User: The target is a UDP-N-acetylglucosamine kinase from Oscillatoriophycideae, possibly just one domain of it: MNKLYMVGGANGSGKTTVAKEILTSFLNVYEYVNADEIARGLSPFCPENVSVQAGKLMIKRLHYLCEHNIGFALESTLSGSNYVKFIKKCRLNNYQIHLIYFWLESPQIVIQRVKKSI

The starting design is a 66-residue minibinder: MYYAYFGYVKDGKIKDFIESEGESLEDAVKALIDQARKKFKKEEFEKEAEKKINEELAELVNLVEQ

Where do they meet?

Advisor: The binder's first strand pairs with the target through backbone hydrogen bonds to L99, Y101, W103 and E105. Its second strand lies against target V18, I22, I100 and F102. Its second helix covers target L99, Y101 and W103, then reaches toward M6, V84 and I87. All structures and binding effects here are computed, not measured.

User: What does L60→M, in the binder's second helix, do?

Advisor: It is predicted to strengthen binding greatly. Leucine rests on target L99, while methionine keeps that contact and also reaches M6 and G8. The longer, flexible side chain probably fills nonpolar space that leucine leaves open. This becomes the best design so far.

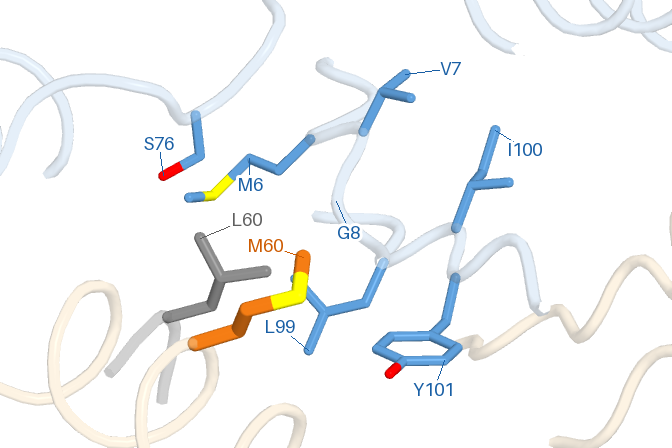
Binder L60→M near target M6, G8 and L99, with the old side chain gray, the new one orange and target residues blue. Each close-up shows one of several predicted models, with close polar atoms joined by dashes; some don't hold up in repeat predictions, and the text doesn't count them.

User: With M60 in place, what about V9→I in the first strand?

Advisor: The design is more likely to bind, by the model. Both residues touch target V18, F102 and L104 and make backbone hydrogen bonds with W103 and E105. Isoleucine retains the branched shape that suits a strand, and its extra carbon may fit this patch more snugly. Binder Y8 and K10 also gain contact with target E105, K10 through a salt bridge. The best design so far now carries M60 and I9.

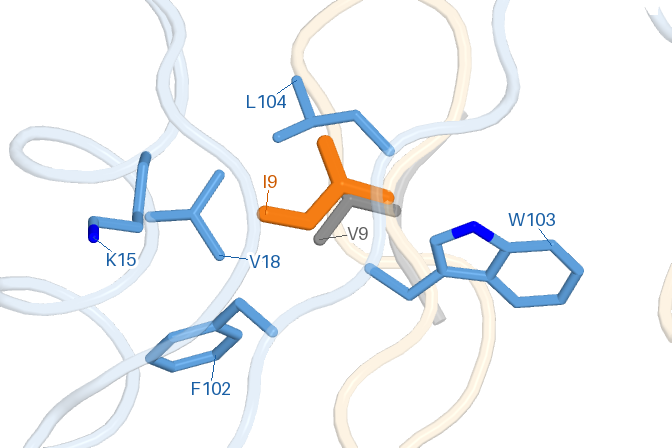
Binder V9→I with target V18, F102 and L104.

User: And Y3→A, near the start of that strand?

Advisor: That is predicted to destabilize the complex severely. Tyrosine lies against target Q96 and H98. Alanine keeps H98 and the backbone bond to L99 but cannot reach Q96, so the ring's broad surface probably matters. Y3 stays.

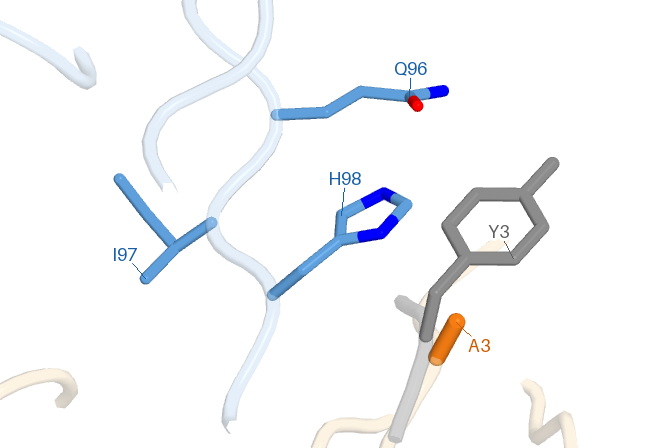
Binder Y3→A with target Q96, I97 and H98.

User: How does the neighboring replacement, A4→G, fare?

Advisor: Predicted binding is much weaker, so A4 is kept. Either residue only grazes target L99, and the contacts offer no explanation. Glycine may loosen the strand or leave a gap within the binder.

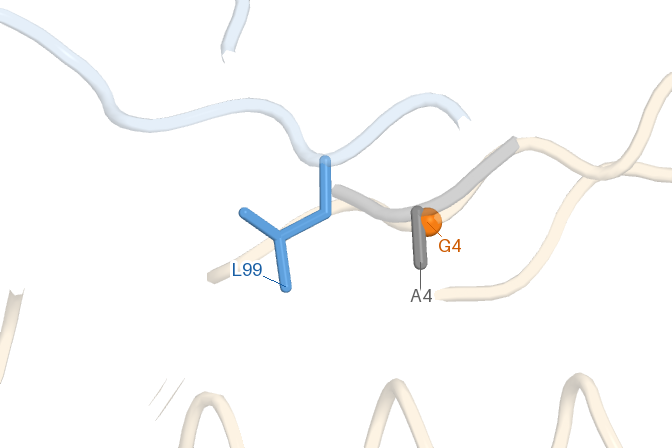
Binder A4→G beside target L99.

User: What happens with V64→A, late in the second helix?

Advisor: Predicted binding is essentially unchanged. Alanine gives up valine's contacts with target I87 and I97 but keeps M6 and the backbone hydrogen bond to R91. Bulk seems dispensable here, though with no gain the design retains V64.

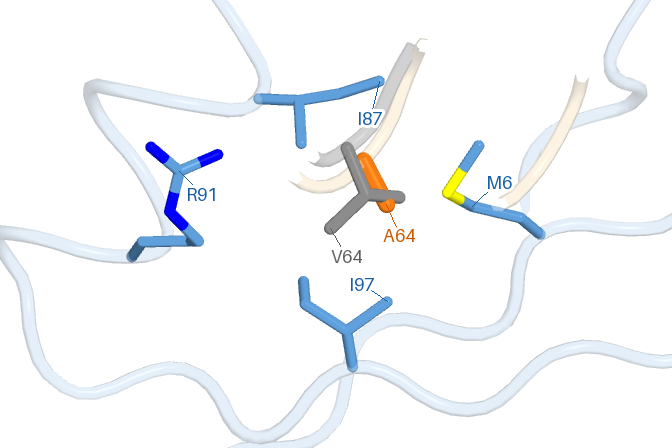
Binder V64→A with target M6, I87, R91 and I97.

User: Suppose the next step is I9→F?

Advisor: The design is far less likely to bind, by the model. Phenylalanine meets the same target residues, V18, F102 and L104, and the backbone pairing persists, while binder K10 loses its salt bridge to target E105. A rigid ring may fit poorly where isoleucine sits comfortably. I9 remains.

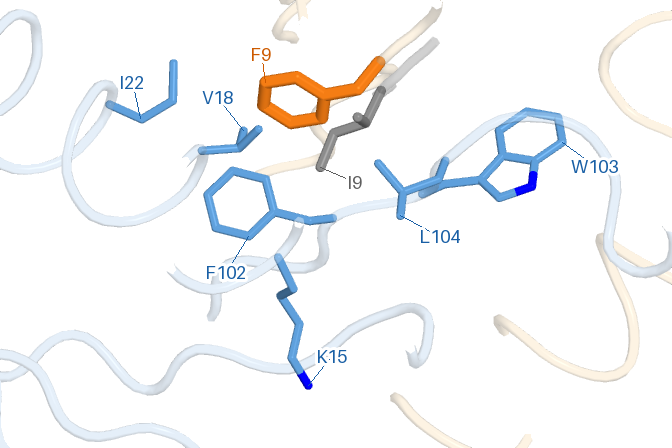
Binder I9→F with target V18, F102 and L104.

User: What about reversing a charge in the second strand, with K13→E?

Advisor: The predicted stability of the complex hardly moves, and K13 stays. Lysine and glutamate both merely brush target V18. The salt bridge from binder K10 to target E105 disappears here too, which suggests that its loss alone does not explain the phenylalanine result.

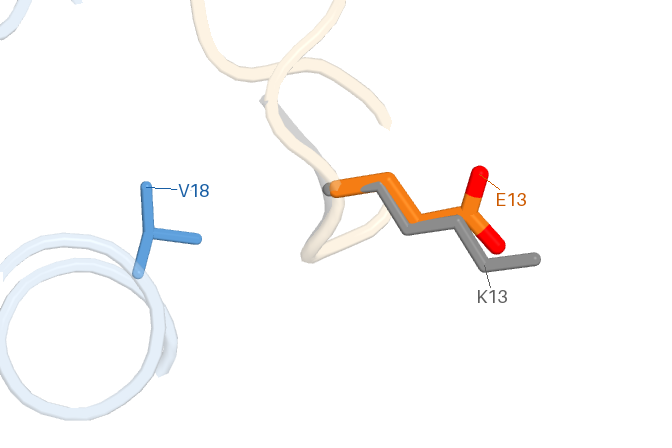
Binder K13→E beside target V18.

User: Further along that strand, what does F17→Y do?

Advisor: It is predicted to weaken binding sharply. Phenylalanine leans on target I22, whereas tyrosine finds no lasting contact with the target. The added hydroxyl may be hard to accommodate in these nonpolar surroundings. F17 is retained.

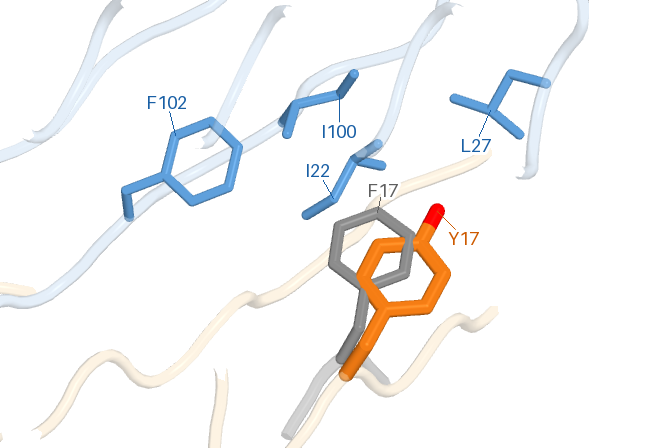
Binder F17→Y with target I22, L27, I100 and F102.

User: And I14→V, on the same strand?

Advisor: The model makes this design much less likely to bind. Isoleucine spans target V18, I22 and F102, while valine, one carbon smaller, loses F102. That reach appears necessary to fill the space between the target's helix and sheet, so I14 stays.

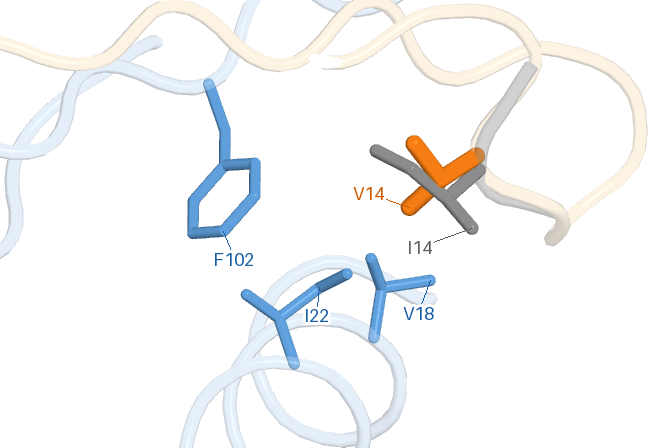
Binder I14→V with target V18, I22 and F102.

User: How about L25→I in the first helix?

Advisor: A large destabilization of the complex is predicted, and L25 is kept. Both isomers touch target L99. Elsewhere, binder V64 loses target I87 and binder F17 gains target I100, which hardly accounts for the result. Isoleucine branches close to the backbone, which may disturb the helix or its packing.

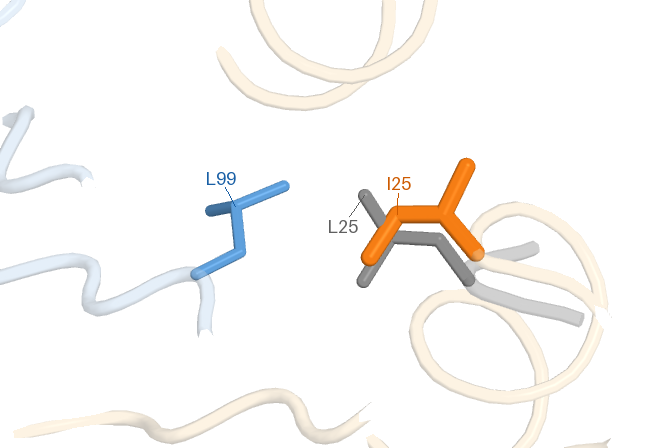
Binder L25→I beside target L99.

User: What does D11→N do in the loop after the first strand?

Advisor: The design is about as likely to bind as before, by the model. Aspartate has no persistent target contact, and asparagine only skims target R113. This peripheral position seems to gain nothing from losing its charge, so D11 remains.

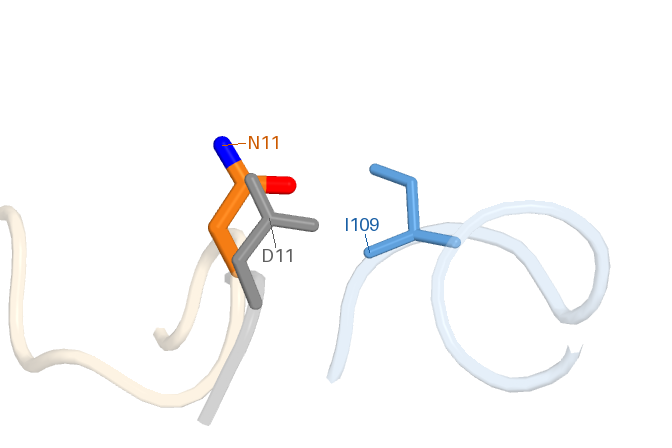
Binder D11→N near target I109.

User: Back in the second helix, what about L57→K?

Advisor: It is predicted to weaken binding drastically. Leucine sits against target Y101, but with lysine the model cannot place the binder reliably, so there are no new contacts to interpret. Burying a charge in this nonpolar layer is a plausible cause. L57 stays.

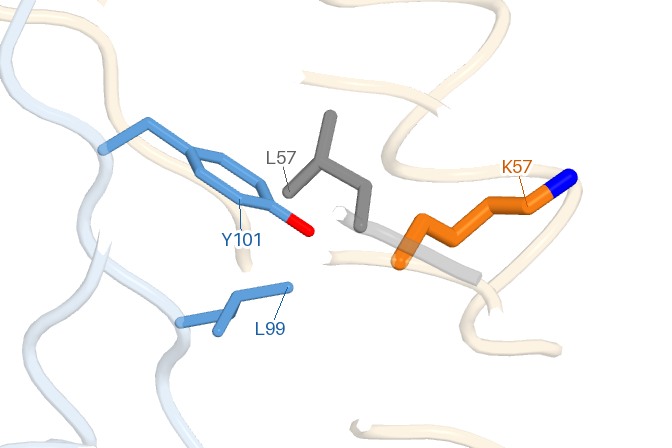
Binder L57→K with target L99 and Y101.

User: How does F17→L turn out?

Advisor: The complex is predicted to be far less stable. Leucine still touches target I22, but binder Y8 and K10 lose their polar links to target E105, and binder V64 slips off target I87. Taken with the tyrosine result, this suggests that the position needs phenylalanine's shape as well as its nonpolar character. F17 is kept.

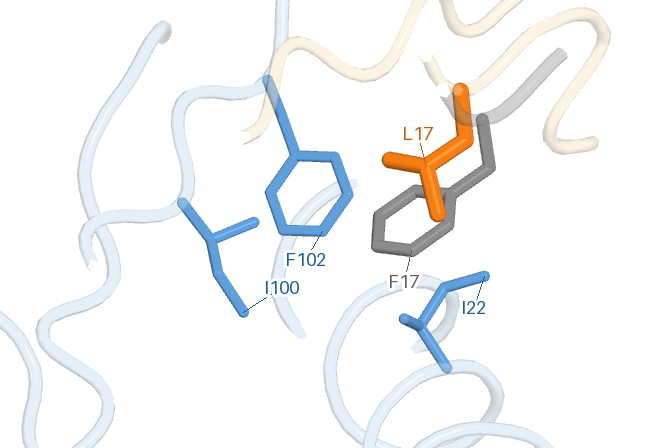
Binder F17→L with target I22, I100 and F102.

User: What if the second helix takes M60→F?

Advisor: Predicted binding holds roughly steady. Phenylalanine covers target M6, G8 and L99, just as methionine does. Reaching across that patch, which the original leucine fails to do, seems more important than the sulfur or flexibility. M60 carries forward.

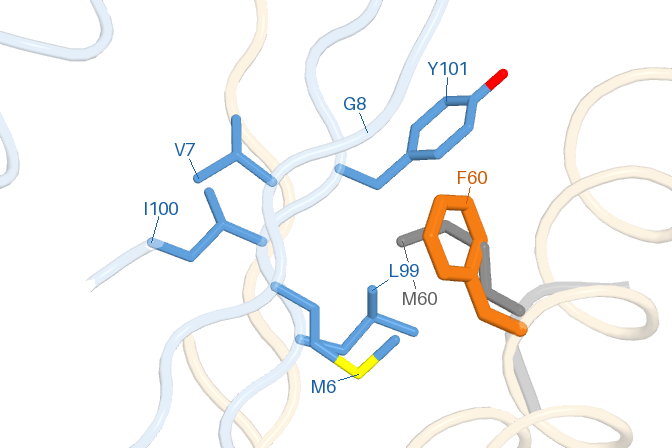
Binder M60→F with target M6, G8 and L99.

User: And L63→F, a turn further on?

Advisor: It is predicted to leave the complex about as stable as before. Leucine touches target M6, and phenylalanine adds L78, Y83 and V84. There is apparently room for a ring, but the wider contact brings no predicted benefit, so L63 stays.

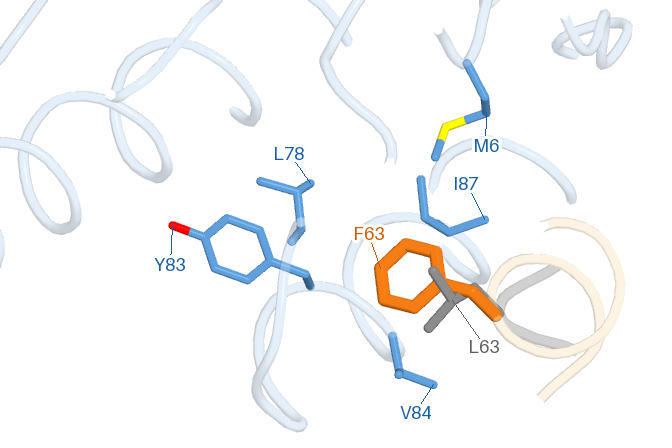
Binder L63→F with target M6, L78, Y83 and V84.

User: What does F6→P do in the first strand?

Advisor: By the model, the design becomes far less likely to bind. Phenylalanine lies against target Y101 and W103, while the proline variant has no trustworthy predicted placement. Proline removes the aromatic ring, lacks a backbone NH and tends to distort strands, any of which could contribute. F6 remains.

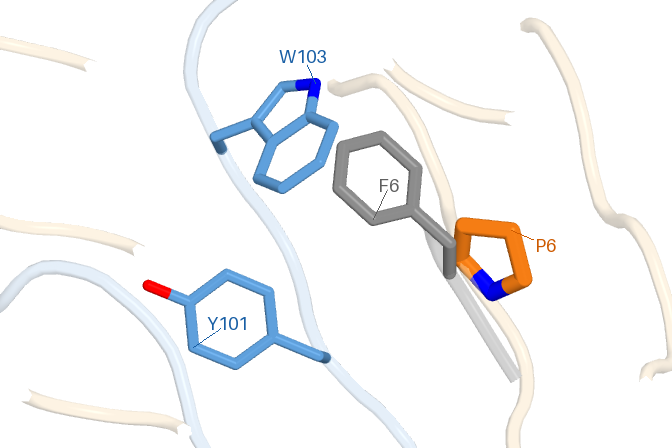
Binder F6→P with target Y101 and W103.

User: And the binder's Y5→F?

Advisor: This is predicted to weaken binding greatly. The binder's tyrosine contacts the target's own Y5, H98 and I100, and it hydrogen-bonds to H98. With phenylalanine, the arrangement of the complex is uncertain. Since only the hydroxyl is removed, that hydrogen bond is probably important, and the tyrosine is kept.

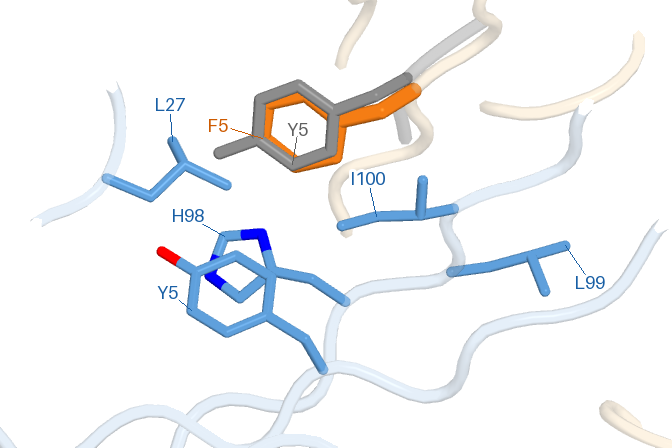
Binder Y5→F with target Y5, H98 and I100.

User: What happens with I9→Y?

Advisor: It is predicted to destabilize the complex, though less than phenylalanine does. Tyrosine keeps target V18, F102 and L104, adds G14, K15 and W103, and hydrogen-bonds to the backbone of A10. However, the backbone pairing and binder K10's salt bridge with target E105 are both lost. The new hydrogen bond may partly offset an awkwardly fitting ring. I9 stays.

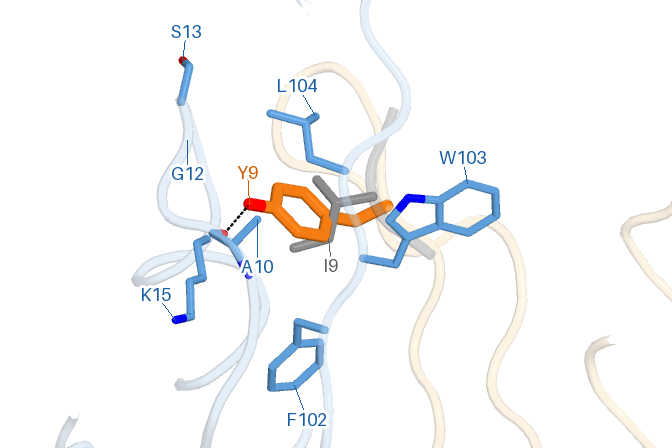
Binder I9→Y with target A10, K15, F102 and L104.

User: Which design is best overall?

Advisor: The one carrying L60→M and V9→I, which has a confidently modelled interface and is far more likely to bind than the starting design, by the model: MYYAYFGYIKDGKIKDFIESEGESLEDAVKALIDQARKKFKKEEFEKEAEKKINEELAEMVNLVEQ

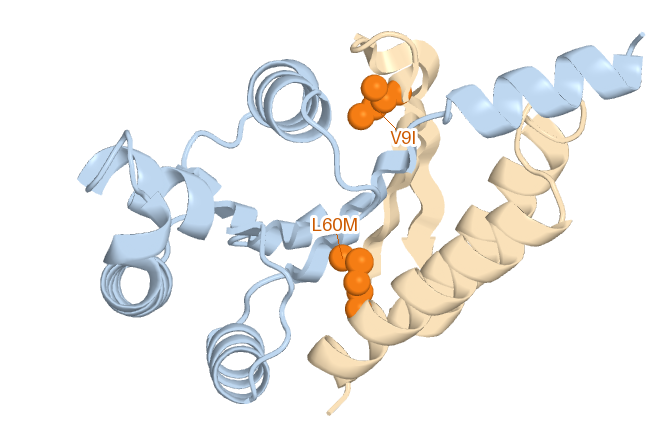
The final complex, with the target pale blue, the binder pale orange and the side chains that differ from the start as orange spheres.

User: So what does this target want from a binder?

Advisor: The predictions favor an intact strand paired along target L99 to E105, with closely fitted side chains on both faces. On that strand, they favor binder Y3 against target Q96 and H98, binder Y5 with its hydroxyl bonded to target H98, and binder F6 against target Y101 and W103.

For the target patch formed by V18, I22, F102 and L104, they favor isoleucine at binder positions 9 and 14 and phenylalanine at 17. On the other face, they favor leucine at binder positions 25 and 57, and methionine or phenylalanine at 60 to span target M6, G8 and L99. Binder positions 11, 13, 63 and 64 each tolerate the replacement tried, without gain.

The predictions argue against glycine at binder position 4, proline at 6, aromatic rings at 9, tyrosine or leucine at 17, isoleucine at 25 and lysine at 57, and against trimming the side chains at 3, 5 or 14.